We begin with a 90-residue minibinder and its target, a transposase InsH N-terminal domain-containing protein.

Here is the target: MIIPPISLIMVFIKPKNQVWTLPPDIRDLIPSDHICYLVDSFVDEMDFSEFETRYDGSGHPAYHPCIMCKILIQSMLDRVRSSRAIARNVRENIVYMYLAENLQPDFRTISDFRKENEKLITVLS

And here is the starting design: EEEEEESLEEFIRRASSASEEELREFFKELLEFLKEFRKIKKSSKSNGGFSEEQQRLMRAAQRKMFILFAAWDKLSRKDDDDEEEEEERQ

Structure prediction before any mutation:
Amino acid sequence: MIIPPISLIMVFIKPKNQVWTLPPDIRDLIPSDHICYLVDSFVDEMDFSEFETRYDGSGHPAYHPCIMCKILIQSMLDRVRSSRAIARNVRENIVYMYLAENLQPDFRTISDFRKENEKLITVLS
Amino acid sequence: EEEEEESLEEFIRRASSASEEELREFFKELLEFLKEFRKIKKSSKSNGGFSEEQQRLMRAAQRKMFILFAAWDKLSRKDDDDEEEEEERQ
Repeated sequence: MIIPPISLIMVFIKPKNQVWTLPPDIRDLIPSDHICYLVDSFVDEMDFSEFETRYDGSGHPAYHPCIMCKILIQSMLDRVRSSRAIARNVRENIVYMYLAENLQPDFRTISDFRKENEKLITVLS
Repeated sequence: EEEEEESLEEFIRRASSASEEELREFFKELLEFLKEFRKIKKSSKSNGGFSEEQQRLMRAAQRKMFILFAAWDKLSRKDDDDEEEEEERQ
């Protein structure tokens, strides 16, 4: 016997047709074993003091580098390469919204941060 | 017995020649290492209780993370350039 009982043969899961409400914690919508939680923890343990010194002196407000690092790490894991695609995920993908703390950098901001990262490699090595 | 730690210069060379998939695997390995590191932190009393060795390992992981970023960024920059060219045509 390879066919399950009649109750398991149902082809369709019924739509609920109810008004969607968001839970108080966005993490209730993300699987508890999602890799984004490791990304979040890893970046939170990092020392950004050298980044903070550079950005505090620029005169333009900038997103904190930890948020930028989190969305870039998650993007690499998800095979999302372009700054425009990353910016879309930050607006449309709940995992990226969680990592970005609902901040929404545009693609130019993301691209500019990536260019600055090249300068920081030699400082950190 | 612990394995000999790879030098930063050796890691830079490996990352620079790595494919996108290899870079993702290197980063997943780094995250798994830090997941185990988090378990150790949880079993100690406070975040300020990290030993000098644990602090050294965290700094090494951070340096590797930025090296992986730079290598991955080189692969990604072409995509950004291609998108900019398409917009100029439109």

Every structure and binding effect you will meet is computed rather than measured, and could be mistaken.

The binder lays its second and third helices against the target. Binder F27, L31, L34, M65, F66, F69 and W72 cover a hydrophobic surface that includes target F42, M46, I73, M76 and L77. Around it, acidic binder residues pair with target R79, R81, R84 and R114. This design is our first reference, and any variant that beats the reference replaces it.

## Variant 1: A70->E, E83->Q

Binding-wise, the A70->E, E83->Q variant is predicted to be unchanged. On helix 3, alanine rests against target I121, which glutamate only grazes, and glutamine gives up the salt bridge to target R84. The interface seems to tolerate both losses. We keep the reference.

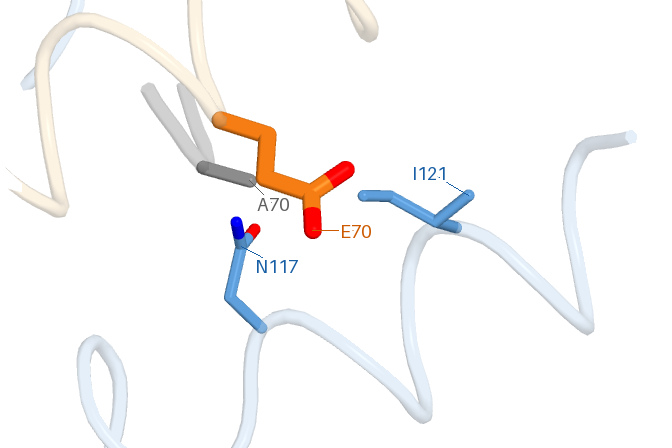
A70->E beside target N117 and I121, with the old side chain gray, the new one orange and target residues blue. Here and below, any dashes link polar atoms that lie close in one sampled model; the text goes by what most predictions agree on, which may be fewer bonds.

## Variant 2: L31->W, K41->D, F66->Q

After L31->W, K41->D and F66->Q, the binder is expected to hold on more loosely than the reference. Tryptophan reaches target L38, V39 and F42 but leaves L77. Aspartate faces target E45 with a like charge where lysine makes a salt bridge, and glutamine all but abandons target M46, F51, C69 and I121. Any of these could be responsible.

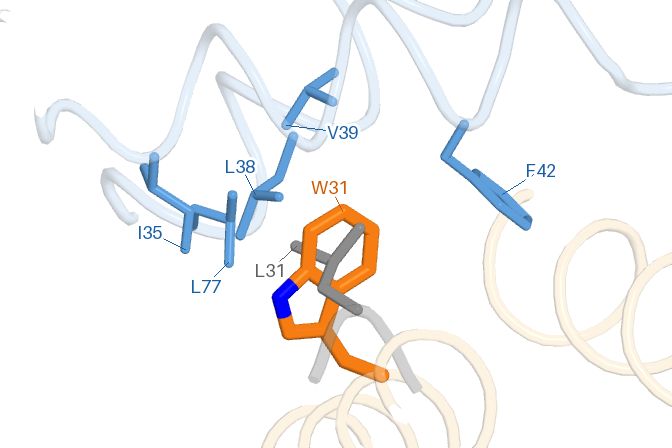
L31->W with target I35, L38, V39, F42 and L77.

## Variant 3: R38->F

In silico, the R38->F variant's affinity is on par with the reference. This helix 2 position trades a hydrogen bond to target S41 for packing against target S41, F42 and E45, while binder D80 loses its bridge to target R114. Perhaps the changes cancel.

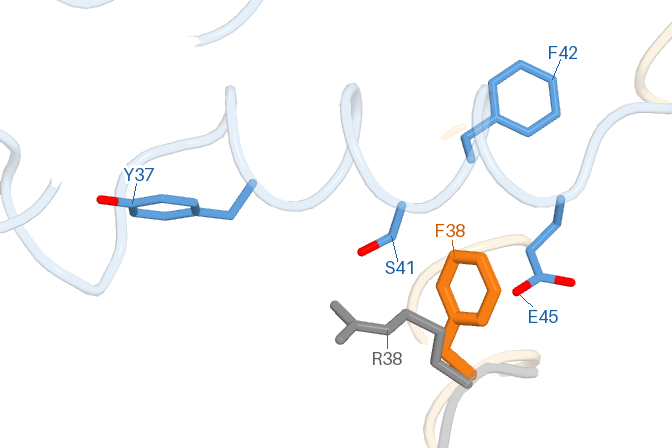
R38->F with target Y37, S41, F42 and E45.

## Variant 4: F69->A

Once F69->A is made, the binder is predicted to grip about as tightly as the reference. The helix 3 ring lies against target C69, L72, I73 and N117, whereas alanine merely brushes target M76 and N117. The contacts don't explain why this costs so little.

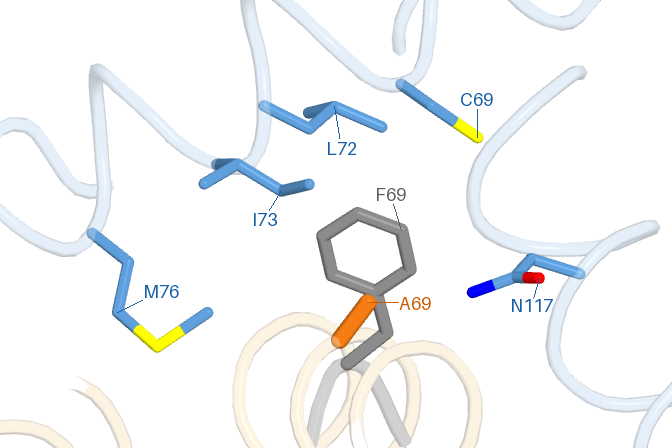
F69->A with target C69, L72, I73, M76 and N117.

## Variant 5: R38->Q

With R38->Q, the modelled complex stays about as stable as before. Glutamine keeps arginine's hydrogen bond to target S41, suggesting that the positive charge is dispensable. The starting design remains our reference.

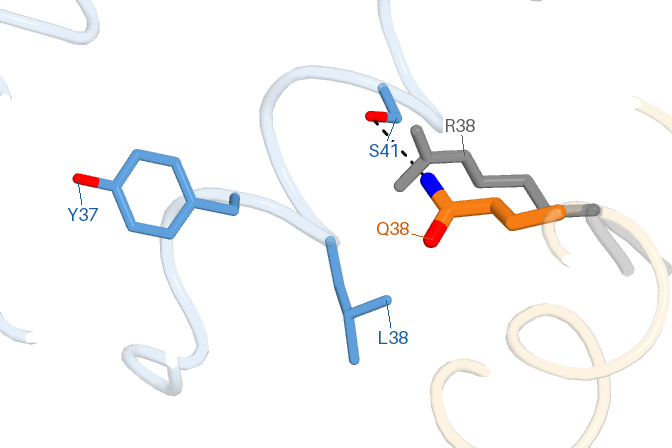
R38->Q with target Y37, L38 and S41.

## Variant 6: L34->M

Binding-wise, the L34->M variant is predicted to be improved. Both side chains reach from helix 2 to target F42, and elsewhere binder R24 gains contact with target L77 while some helix 3 packing is lost. Flexible methionine may fit more easily, though the contacts offer no clear reason. We carry M34 forward.

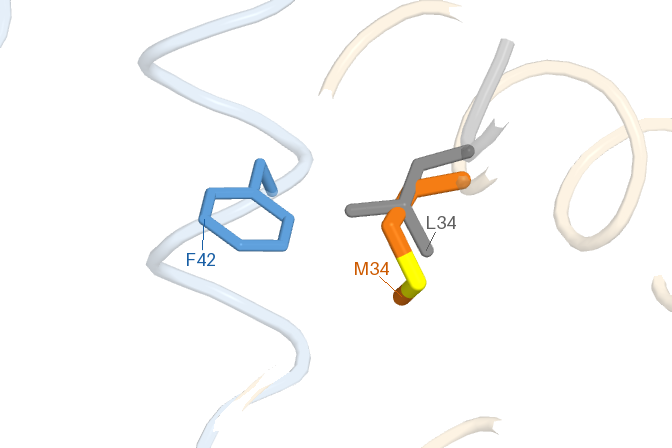
L34->M beside target F42.

## Variant 7: E20->K, K74->R

After E20->K and K74->R, the binder's computed hold is looser than the reference's. On helix 2, a salt bridge to target R81 gives way to neighboring positive charges. That repulsion plausibly outweighs the new bridge from binder R74 to target E118, though neither edit is tested alone.

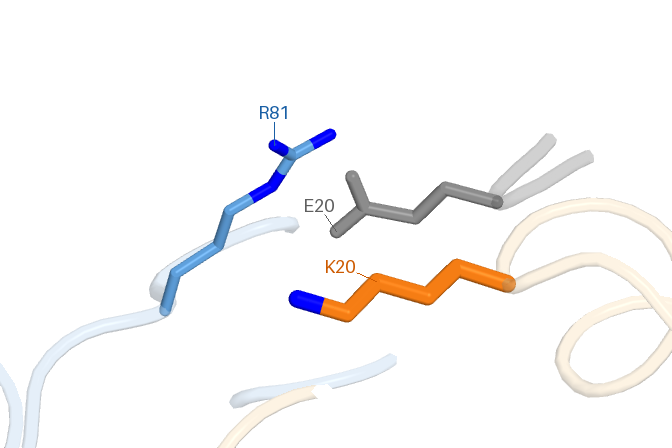
E20->K beside target R81.

## Variant 8: F27->L

In silico, the F27->L variant's affinity improves over the reference. On helix 2, leucine keeps the ring's contacts with target I73 and M76 and adds L77, which binder L31 now touches too. A smaller aliphatic side chain may nestle better into this hydrophobic patch. L27 joins the reference.

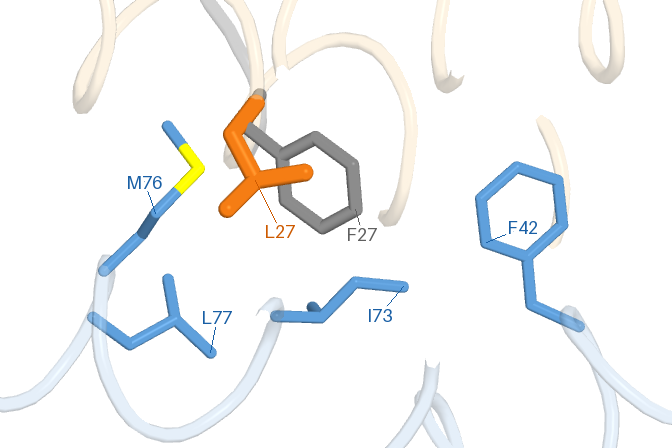
F27->L with target F42, I73, M76 and L77.

## Variant 9: E85->D

Once E85->D is made, the expected grip is about the same as the reference's. Neither acid, late in helix 3, makes lasting contact with the target, so there is probably little to disturb.

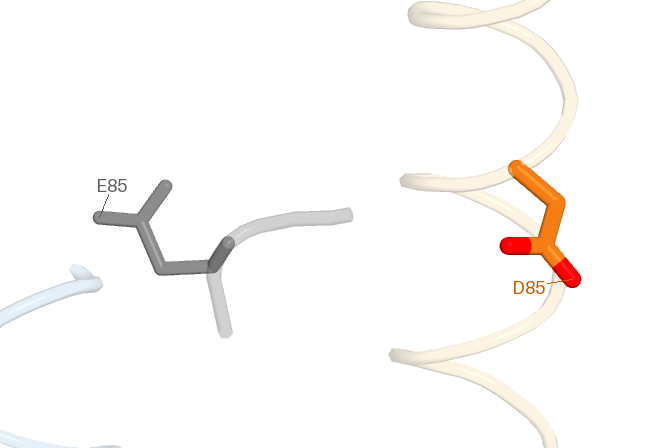
E85->D, with the old binder laid onto the new pose and no target residue near enough to draw.

## Variant 10: E83->D

With E83->D, the predicted complex holds together as before. Binder E83 pairs with target R84 in the starting design, but in the current reference it has no stable partner, and aspartate finds none either. The reference stands.

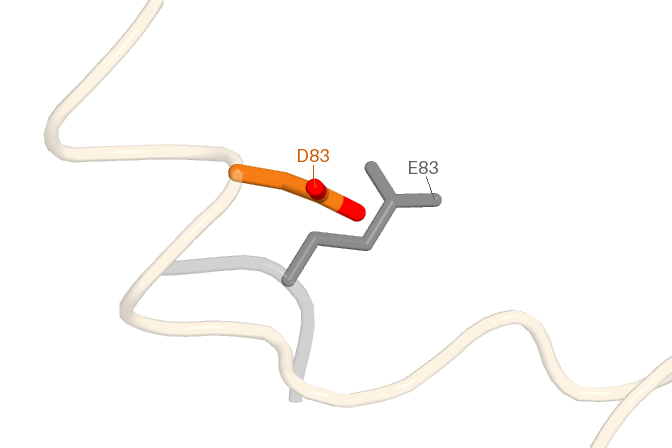
E83->D, with the old binder overlaid on the new pose and no target residue within drawing range.

## Variant 11: F37->Y, D73->T

Binding-wise, the F37->Y, D73->T variant is computed to be improved. Tyrosine on helix 2 leans against target E45, where phenylalanine has no lasting contact. Threonine on helix 3 stays against target R114 without aspartate's salt bridge, and binder M34 gains target L38. Added packing may more than repay the lost bridge, but we cannot divide the credit. Both edits go forward.

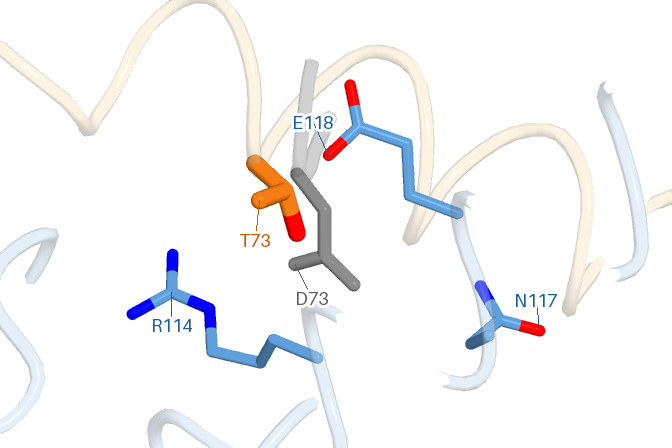
D73->T with target R114, N117 and E118.

## Variant 12: L31->K, M65->Y, W72->R

After L31->K, M65->Y and W72->R, the binder is predicted to hold on far more loosely than the reference. Lysine loses leucine's contacts with target L38, V39 and F42, tyrosine loses target F42, and arginine loses target L72, S75 and R114. The binder also shifts on the target. Bringing charges onto largely hydrophobic surface is a likely cause.

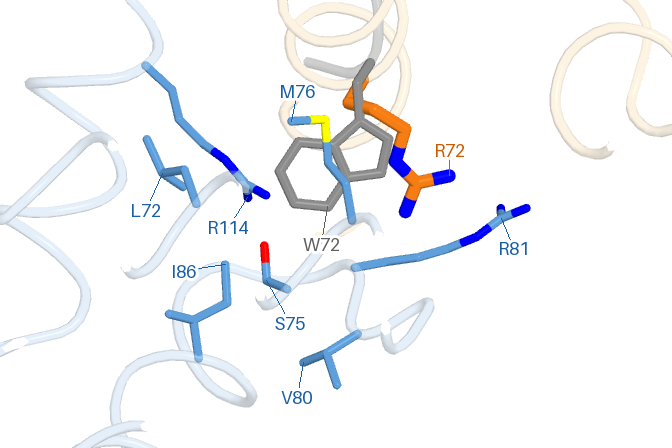
W72->R with target L72, S75, M76, V80, R81, I86 and R114.

## Variant 13: L27->F, M58->Q, K74->E

In silico, affinity with L27->F, M58->Q and K74->E falls far below the reference. Phenylalanine surrenders target L77, undoing an earlier gain. Glutamine swaps methionine's packing against target F42 and E45 for a hydrogen bond to the E45 backbone, and glutamate loses lysine's contact with target E118. The reversal at 27 probably contributes, and the others may compound it.

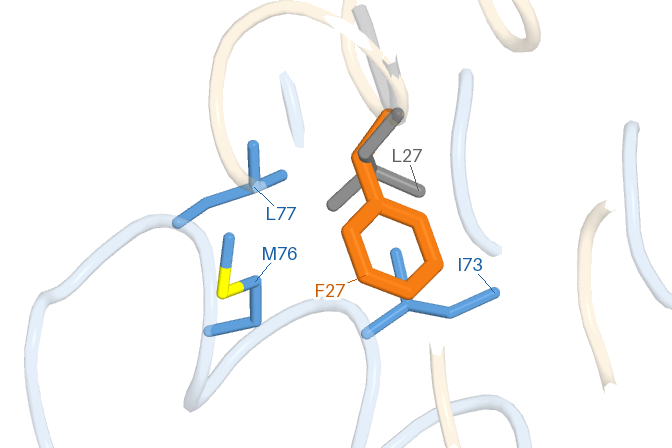
L27->F with target I73, M76 and L77.

## Variant 14: M34->V, K35->V, K41->R

Once M34->V, K35->V and K41->R are made, the modelled binder grips about as tightly as the reference. Binder V34 reaches less of the target than methionine but keeps target F42. Binder V35 still meets target L38, and arginine preserves the bridge to target E45. Retaining these partners may be enough. We keep the reference.

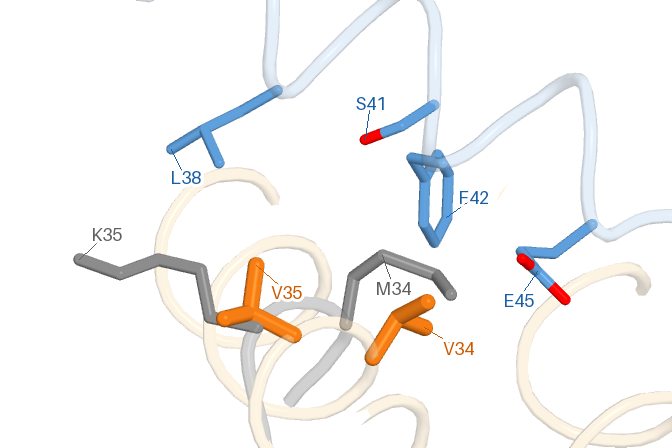
M34->V and K35->V with target L38, S41, F42 and E45.

## Variant 15: L31->D, L75->E

Owing to L31->D and L75->E, the complex is predicted to weaken greatly. Aspartate abandons target L38, V39, F42 and L77, the binder moves, and its E20 and E21 lose their salt bridges. Binder position 75 keeps its backbone hydrogen bond to target R81, so suspicion falls on the charge at 31, which would be costly to bury.

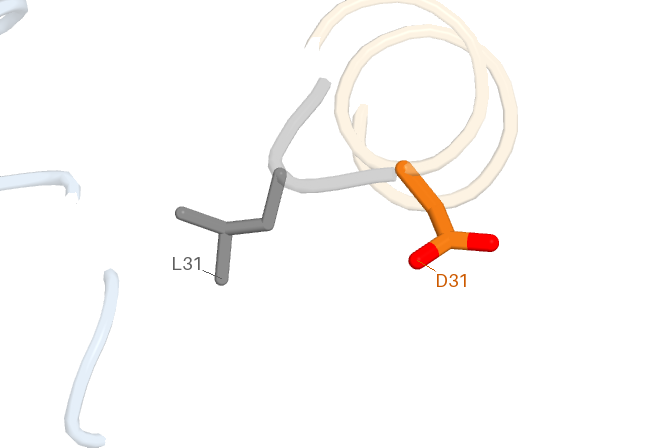
L31->D, with the old binder superimposed on the new pose and no target residue close enough to show.

## Variant 16: R24->Q, S76->W

After R24->Q and S76->W, the binder is expected to hold on about as tightly as the reference. Glutamine keeps the hydrogen bond to the target's M76 backbone and bonds to target R79, where arginine brings a like charge. Tryptophan exchanges serine's bond to target R114 for packing against target R81, which loses its bridge to binder D79. Gains and losses may balance.

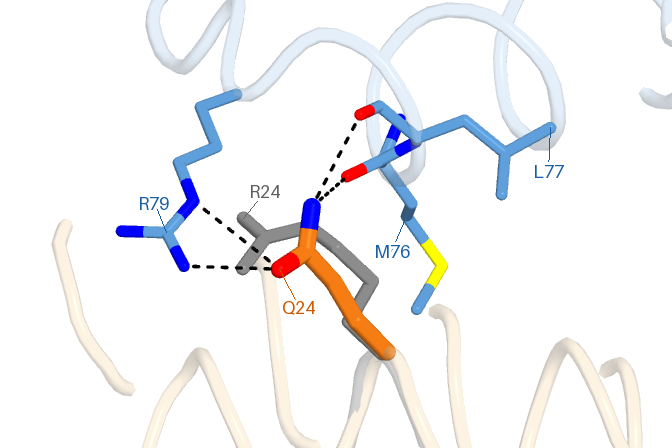
R24->Q with target M76, L77 and R79.

## Variant 17: R24->A, F66->Y

In silico, the R24->A, F66->Y variant's affinity declines relative to the reference. Alanine still touches target R79 but no longer reaches M76 or L77. Tyrosine leaves target M46 and C69 for I121 and L124, perhaps because its hydroxyl suits the original hydrophobic site poorly. Either edit could account for the decline.

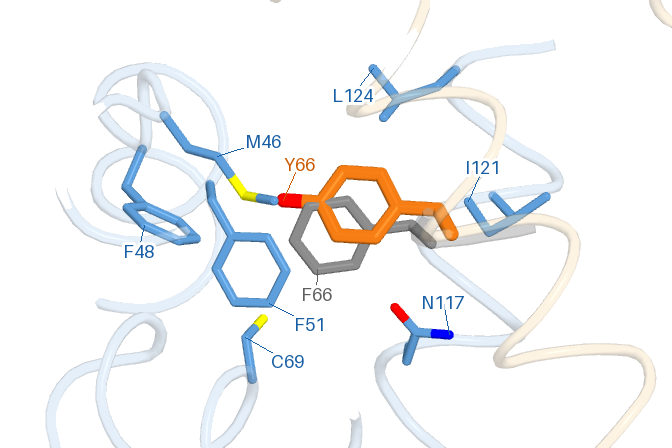
F66->Y with target M46, F48, F51, C69, N117, I121 and L124.

## Variant 18: R24->K, L31->R, M58->F

Once R24->K, L31->R and M58->F are made, the predicted grip is looser than the reference's. Lysine loses the bond to the target's M76 backbone yet keeps a positive charge beside target R79. Phenylalanine adds target S41, but arginine loses all of leucine's hydrophobic partners. Again a charge at binder position 31 accompanies a displaced binder, making it the likeliest cause.

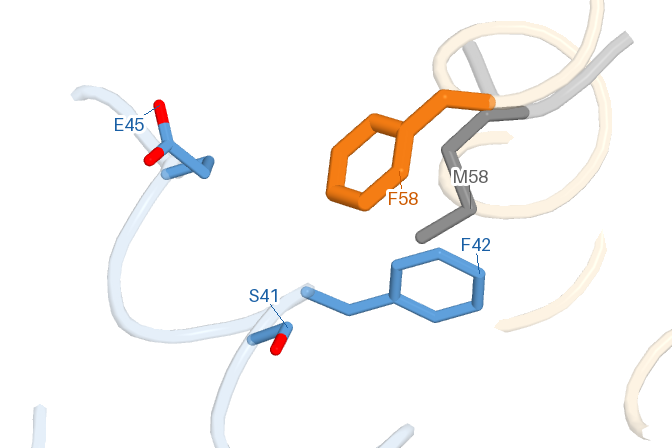
M58->F with target S41, F42 and E45, the old binder laid onto the new pose.

## Variant 19: R24->M, R38->F, E83->D

Owing to R24->M, R38->F and E83->D, the modelled complex strengthens. Methionine lies against target M76 and R79 without arginine's like charge. Phenylalanine extends the contact at target S41 to L38, F42 and E45. Aspartate, replacing an unengaged glutamate, forms a salt bridge and a backbone hydrogen bond with target R84 and touches F107. The latter two edits are neutral alone in earlier references, which hints at binder M24 or a combined effect. All three are kept.

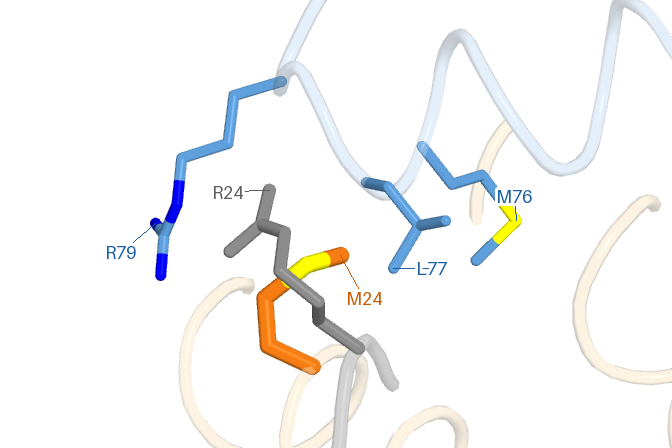
R24->M with target M76, L77 and R79.

## The resulting design

Variant 19 is the best overall, with far better predicted binding than the start. It carries R24->M, F27->L, L34->M, F37->Y, R38->F, D73->T and E83->D.

Here is its sequence: EEEEEESLEEFIRRASSASEEELMEFLKELLEFMKEYFKIKKSSKSNGGFSEEQQRLMRAAQRKMFILFAAWTKLSRKDDDDDEEEEERQ

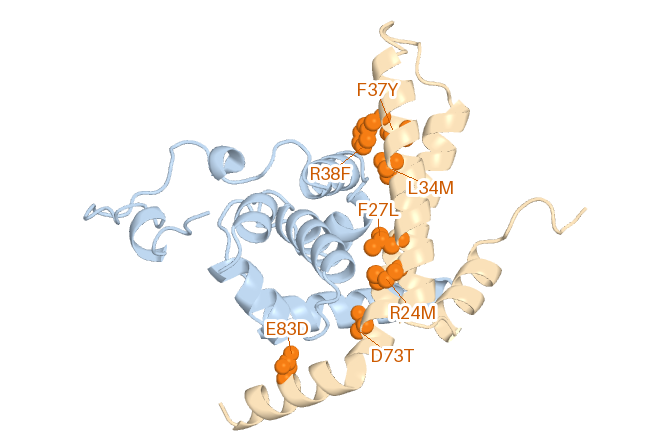
The whole final complex, with the target pale blue, the binder pale orange and side chains that differ from the start as orange spheres.

So what does this target want? The predictions favor a hydrophobic face on helices 2 and 3, covering target L38, F42, M46, I73, M76 and L77. The cleanest evidence supports leucine over phenylalanine at binder position 27 and methionine over leucine at 34, although valine there is tolerated alongside other edits. Grouped edits suggest keeping binder L31, M58, M65, F66 and W72, whereas F69 can shrink in the starting design at little predicted cost.

Around that face, the favored design has uncharged methionine at 24 beside target R79, aromatic rings at 37 and 38 near target E45, and threonine at 73 against target R114. Acids at binder positions 20, 21, 80 and 83 meet the target's arginines, and a basic residue at 41 meets target E45.

The predictions argue against reversing the charges at binder positions 20 and 41, and against polar groups at 66, though each is tested only with other edits. Above all, they disfavor charge at 31: every variant that puts one there shifts position and is expected to bind more weakly.